# Substitutions in a minibinder against an Asaia fasciclin domain-containing protein

The target was a fasciclin domain-containing protein from Asaia.

Target sequence: MPAVSSAHMYHASTKTETSSPVAYAEPPTFSYADRPLIENISGSLELADYRQAMRQTGMFPRLGRNGPYTVFALPNEPFERYAARVPGGLMASQNAALLKQLLGFTIVRGNWSPKALNKAMTRLKSDRIGLKTLSGDMLIVQRDGSNGQFVLMNATGRVVKLWLNGAPQSNGTLYITQEILPPRG

Starting binder sequence: DREEYRERFLRNLRRALRRGGVNGEKLFDQLDWLYENGWLSRDDYDDMKRLVRRYARNDPRLRRDFERRYG

In silico complex, binder last:
Amino acid sequence: MPAVSSAHMYHASTKTETSSPVAYAEPPTFSYADRPLIENISGSLELADYRQAMRQTGMFPRLGRNGPYTVFALPNEPFERYAARVPGGLMASQNAALLKQLLGFTIVRGNWSPKALNKAMTRLKSDRIGLKTLSGDMLIVQRDGSNGQFVLMNATGRVVKLWLNGAPQSNGTLYITQEILPPRG
Amino acid sequence: DREEYRERFLRNLRRALRRGGVNGEKLFDQLDWLYENGWLSRDDYDDMKRLVRRYARNDPRLRRDFERRYG
């Protein structure tokens, strides 16, 4: 059995308070820092529905060009729950535009690592920063004052916590949310 | 809770295998690590490898990766 090297692996586990044991408990989600977003997303079992949606909408090739990118990927079970509430099913062809908007909202140009976010927030003297997503909608990243972790907020004020808090990629940063955050609602 | 994690991991594994396009190298690194670090029993580990082998029958790339790692 080959030895597993952890030199480029990233662990999502955290020693601070969380609202979800999945996001901050063990074991960690594997992500290889020397591999690009497309490869790490494609290899993540918890992102299988997100991967399928990205392929179906043609969004995956965009992550291979003109980086770096920051992705707030959507885990399977929250994705499935959200998709079931959409009339006709989110993945149905009649909802292609809605799906593309939702996926575009998960992608931001630039490498917004936790370090970069903290630096920008310090410079702005704010615990919040607005990032323009590929859908054109603004995604707000807010630093939680109680534990210093990041949460996401949309234009209508809905808040979502992260499951994976910023794994380095060769062409950006990967986050995984605990729930689906639509652009509005 | 290791049992809750095991059940979730298995659900995600089945879903990923059904969707196809699983990266065998990464999957097997993760499976081996989980077993070596006590997150999977020997039986769970063997069961999950058998599950992957079944899906590999119709996935030449995954089959090649599986055979390379586990014979």

All structures and effects on binding described here were computed, so they are plausible estimates and not measurements.

## Round 1: Q30Y

The substitution Q30Y, in the binder's second helix, reduced predicted binding. The original glutamine rested against target F30. Tyrosine kept that contact and added a hydrogen bond to the backbone of target P28, while binder R15 settled against target E80. These apparent gains did not explain the result, a reminder that a design can acquire contacts and still fare worse. The starting design remained the parent sequence.

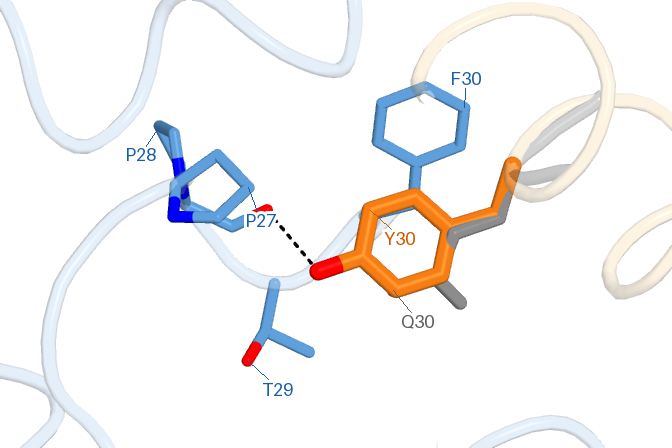
Q30Y beside target P27, P28, T29 and F30, with the old side chain in gray, the new one in orange and target residues in blue. Each close-up shows one of several predicted models, with close polar atoms joined by dashes; the text counts only contacts that most of the models share.

## Round 2: Q30I

Q30I, at the same position, was disfavored by the calculation. Whereas glutamine lay against target F30, isoleucine could not be placed reliably. Since both an aromatic ring and a branched hydrocarbon fell short, this site may prefer a slender, flexible side chain with a polar tip.

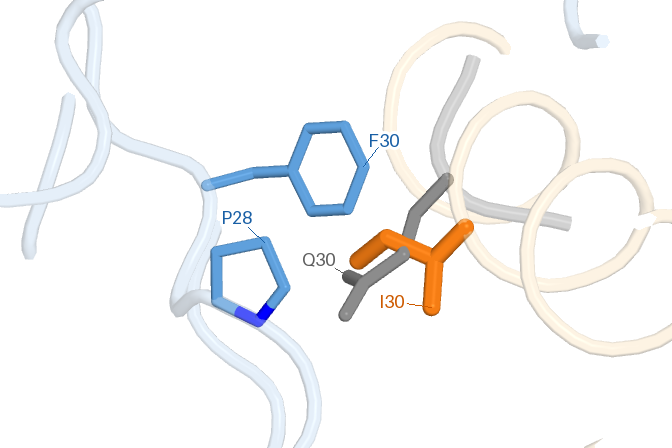
Q30I shown with target P28 and F30.

## Round 3: W39K

Predicted affinity decreased with W39K, in the loop after the binder's second helix. Tryptophan had covered target E26 and P27. Lysine might in principle have paired with the glutamate, but its position was uncertain. Aromatic rings stack well on proline, and losing that pairing was a likely cost.

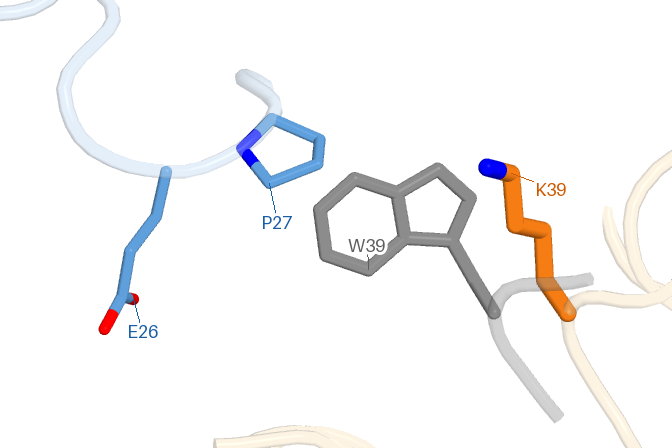
W39K shown with target E26 and P27.

## Round 4: W33I

W33I, in the second helix, was predicted to be very harmful. The tryptophan had spanned target P27, P28 and F30, a loop surface built from two prolines and an aromatic ring. Isoleucine found no well-defined placement there. Although hydrophobic, it was probably too small and the wrong shape to replace a broad, flat indole. The parent sequence kept W33.

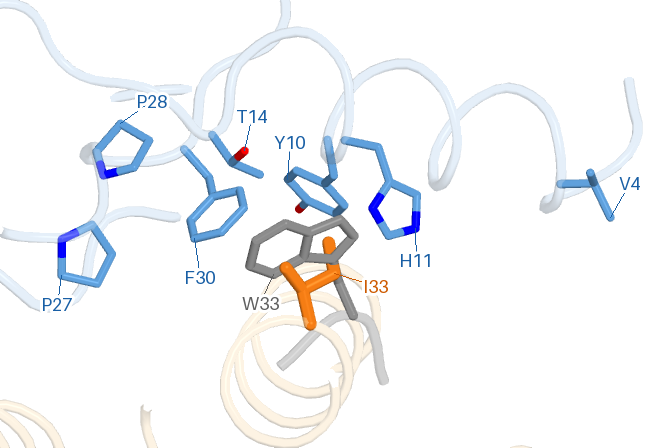
W33I among target residues including H11, P27, P28 and F30.

## Round 5: R8L

With R8L, in the first helix, predicted binding was essentially unchanged. Arginine had no lasting contact with the target, and leucine only grazed target E77. Nearby, binder R15 came to lie against target E80 but lost its salt bridge to target D49. Position 8 appeared to be peripheral, and the substitution was not kept.

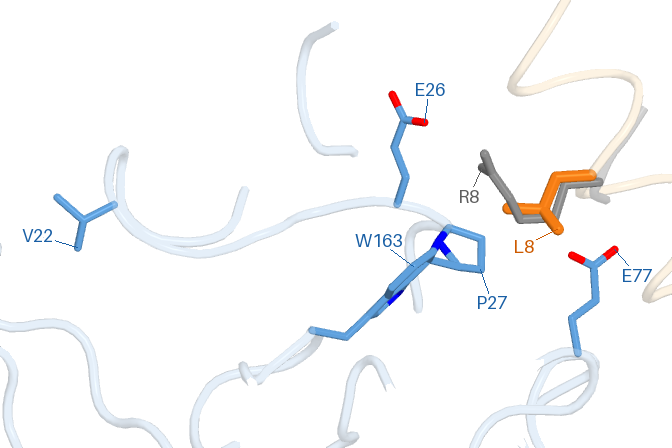
R8L shown with target V22, E26, P27, E77 and W163.

## Round 6: N12H

The design carrying N12H, in the first helix, was expected to be a weaker binder. Asparagine sat against target L45 and E46 and hydrogen-bonded to target N76. Histidine did all the same things, so the contacts left the decline unexplained. One possibility is that the larger ring fitted the same space less comfortably than the small amide.

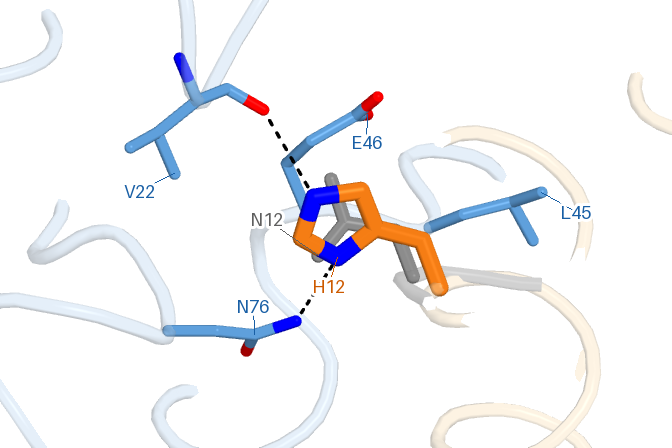
N12H shown with target V22, L45, E46 and N76.

## Round 7: R11K

R11K, also in the first helix, was predicted to be harmless but brought no gain. Arginine had formed a salt bridge with target E77, whereas lysine made no persistent contact. Binder E25 also ended up near the similarly charged target E39. The salt bridge apparently contributed little, as often happens when water competes for charged groups. The parent sequence retained R11.

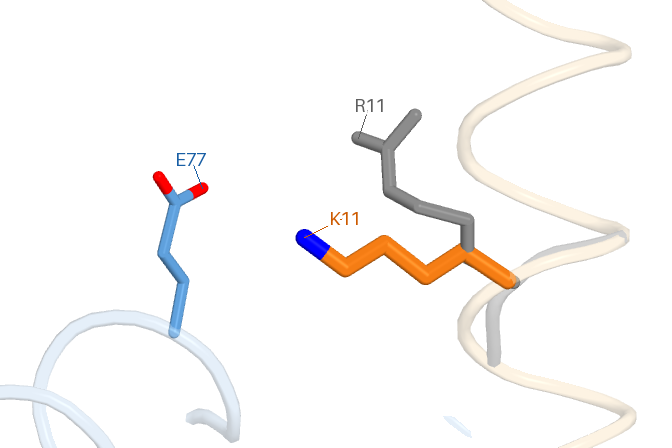
R11K shown with target E77.

## Round 8: G20N

Predicted affinity stayed about level with G20N, in the loop between the binder's first two helices. The glycine backbone had hydrogen-bonded to target R51. Asparagine lost that bond and formed nothing lasting in its place, suggesting that the bond was dispensable in this setting. The substitution was not carried forward.

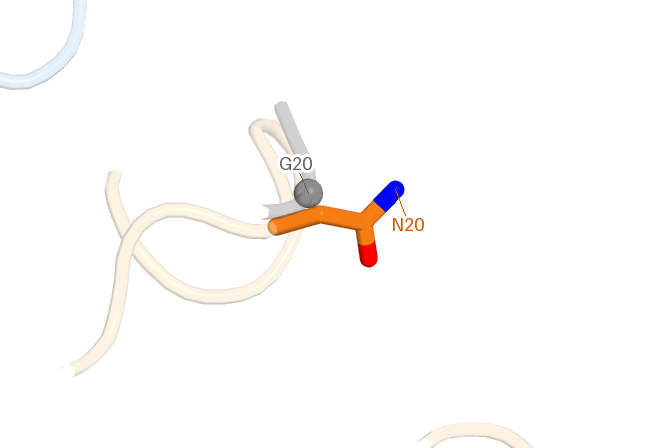
G20N in the binder, with no target residue near enough to be drawn.

## Round 9: W39R

The calculation disfavored W39R. Arginine exchanged tryptophan's contact with target E26 and P27 for a salt bridge to that glutamate. Elsewhere, hydrogen bonds appeared between binder N12 and target E46, and between the backbone of binder G21 and target R51. Binder K26, however, lost its contact with target F30 and its hydrogen bonds to the backbone of target F30 and N40, and came near the positively charged target R35.

With so many shifts, no single cause was certain. Still, lysine and arginine had both fallen short at binder position 39, implying that a ring against target P27 was worth more than a complementary charge.

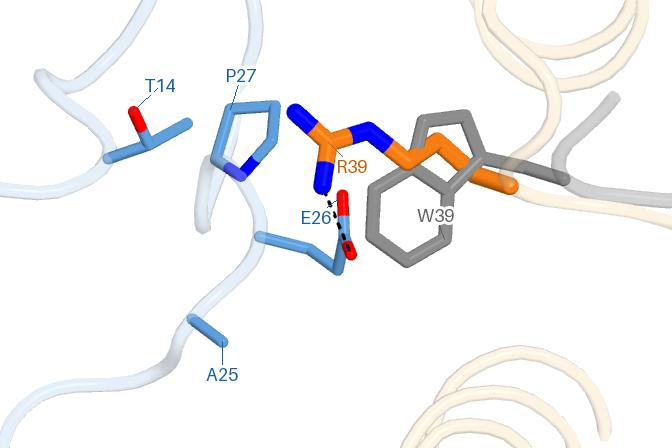
W39R shown with target T14, A25, E26 and P27.

## Round 10: G20E

G20E made no appreciable difference to predicted binding. Glutamate replaced the glycine's backbone hydrogen bond to target R51 with a salt bridge to the same residue, and binder W33 picked up a contact with target H11. Meanwhile, binder R15, A16 and R19 lost their contacts with target N76, L45 and Q52, respectively. Gains and losses may have cancelled, although the similar outcome with asparagine suggested that position 20 was simply tolerant. The starting design was still the parent sequence.

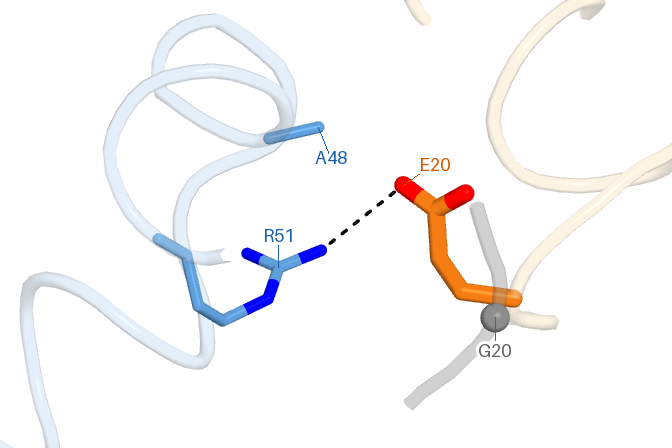
G20E shown with target A48 and R51.

## Round 11: K26Y

Predicted affinity increased greatly with K26Y, in the second helix. Lysine had touched target F30, Y32 and G43, with hydrogen bonds to target S44 and to the backbone of F30 and N40. Tyrosine lay against target Y32, N40 and G43 and hydrogen-bonded to N40.

The lysine had looked well connected, but tucking a charged group into an interface means stripping water from it, and neutral hydrogen-bond partners do not always repay that cost. An uncharged side chain with more nonpolar surface probably suited this site better. The K26Y design became the parent sequence.

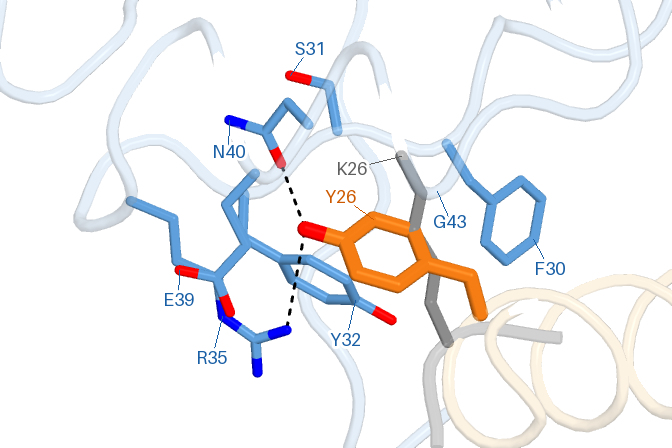
K26Y among target residues including F30, Y32, N40 and G43.

## Round 12: R19Y

R19Y, at the end of the first helix, was predicted to be helpful. Arginine had rested on target A48 and Q52 and formed a salt bridge with target D49. Tyrosine lay against all of these helical residues and hydrogen-bonded to D49, although binder A16 lost contact with target L45.

The ring plausibly offered the target helix a broader, more rigid surface, while the hydroxyl still gave the aspartate a polar partner. R19Y joined K26Y in the parent sequence.

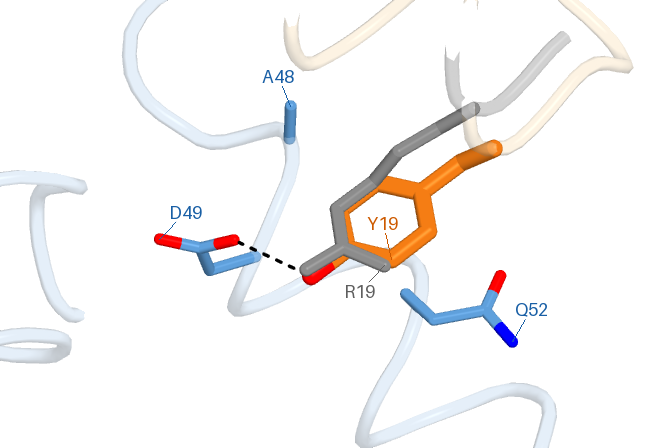
R19Y shown with target A48, D49 and Q52.

## Round 13: Y26I

Y26I improved predicted binding. In the parent sequence, the tyrosine reached target R35 and E39 as well as Y32, N40 and G43, and hydrogen-bonded to N40. Isoleucine touched only target Y32, N40 and G43, with no hydrogen bond. Around it, binder N23 gained hydrogen bonds to the side chain and backbone of target E39. The backbone of binder Y19 also bonded to target R55, while binder R15 lost its close packing with target D49 but kept the salt bridge.

The tyrosine hydroxyl was evidently unnecessary. A compact hydrophobic residue may have filled the site while leaving target E39 accessible to the binder's loop. The parent sequence now carried I26 and Y19.

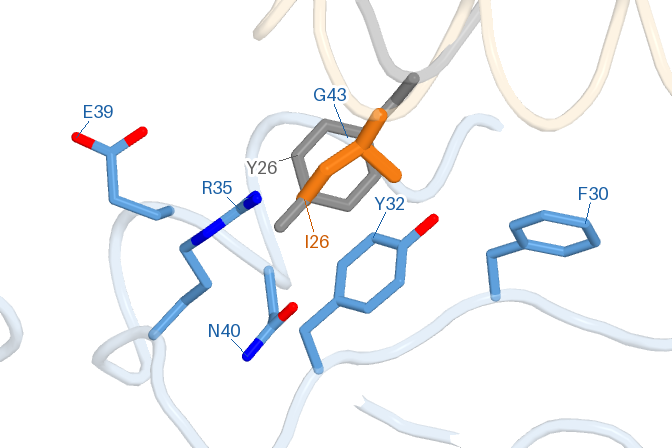
Y26I among target residues including Y32, R35, E39, N40 and G43.

## Round 14: Y5F

The calculation was indifferent to Y5F, near the start of the first helix. Both rings lay against target P27, so the hydroxyl seemed unimportant for that contact. Binder Q30 lost a hydrogen bond to the backbone of target P28, which was present in the parent sequence by this stage, at no evident cost. Tyrosine was retained.

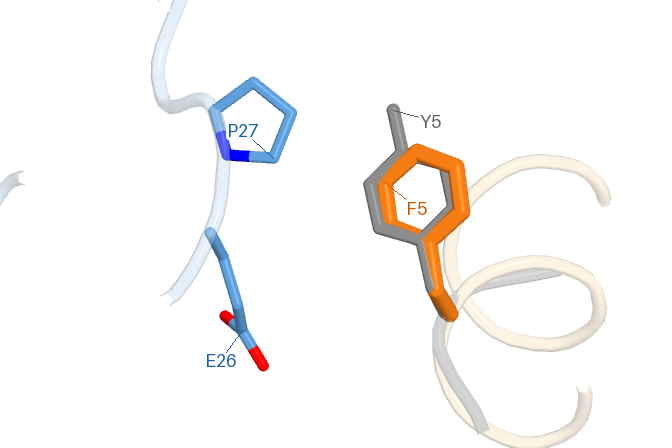
Y5F shown with target E26 and P27.

## Round 15: D44L

D44L, in the third helix, left predicted binding about the same. Neither aspartate nor leucine engaged the target in any sustained way. The added hydrophobic surface presumably had nothing on the target to bury itself against, and the substitution was not adopted.

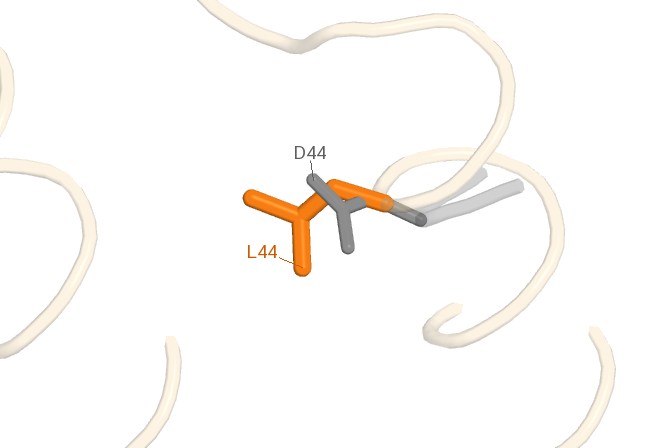
D44L in the binder, with no target residue within drawing range.

## Round 16: I26F

I26F was expected to give a weaker binder. Phenylalanine kept isoleucine's contacts with target Y32, N40 and G43 and extended to target R35 and E39, much as tyrosine had. Binder N23 lost its hydrogen bonds to the side chain and backbone of target E39.

This mirrored round 13: with either aromatic ring touching target E39, the bonds from binder N23 were absent. The pattern supported the inference that extra bulk at position 26 obstructed a neighbor's interactions. The parent sequence kept I26.

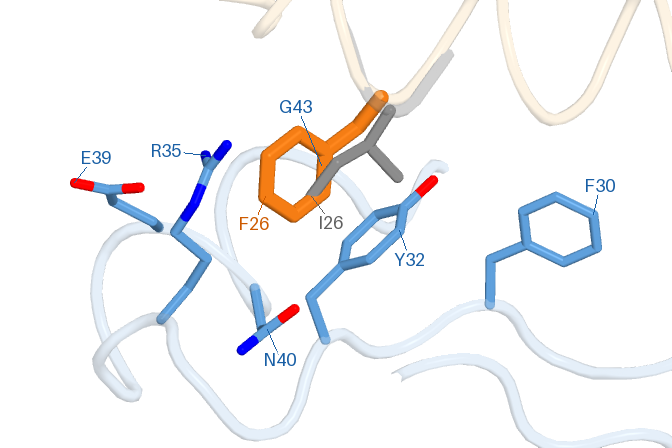
I26F among target residues including Y32, R35, E39, N40 and G43.

## The resulting design and what the target favors

The best design came from round 13. It differed from the start by R19Y/K26I and was expected to be a much stronger binder, with a confidently modelled interface.

Final binder sequence: DREEYRERFLRNLRRALRYGGVNGEILFDQLDWLYENGWLSRDDYDDMKRLVRRYARNDPRLRRDFERRYG

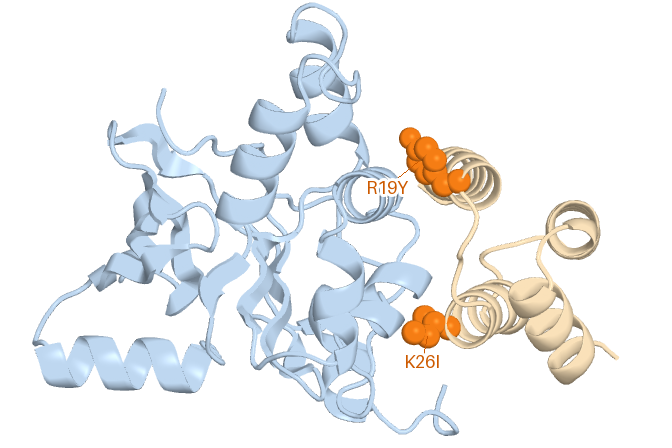
The whole final complex, with the target in pale blue, the binder in pale orange and the side chains changed by R19Y/K26I as orange spheres.

The predictions favor an uncharged residue at binder position 26, facing target Y32, N40 and G43. Tyrosine was far better than lysine there, and isoleucine outperformed both aromatic residues, probably by leaving room for binder N23 to bond with target E39. At position 19 they favor tyrosine, whose ring covered target A48, D49 and Q52 while it hydrogen-bonded to D49.

Against the target loop bearing P27, P28 and F30, the calculations favor broad aromatic surfaces, above all binder W33 and also W39, with either tyrosine or phenylalanine at position 5. The amides of binder N12 and Q30 were preferred to every replacement tried. Binder F9, L13 and L27 gathered around target L45, and binder R15 formed salt bridges with target D49 and E80, although these positions were never varied.

The predictions argue against shrinking binder W33 to isoleucine, trading W39 for a positive charge, or putting lysine or a bulky ring in place of I26. The substitutions tried at positions 8, 11, 20 and 44 made little difference. Overall, well-fitted nonpolar contact appears to be favored on this target, and a new salt bridge or hydrogen bond was no guarantee of better predicted binding.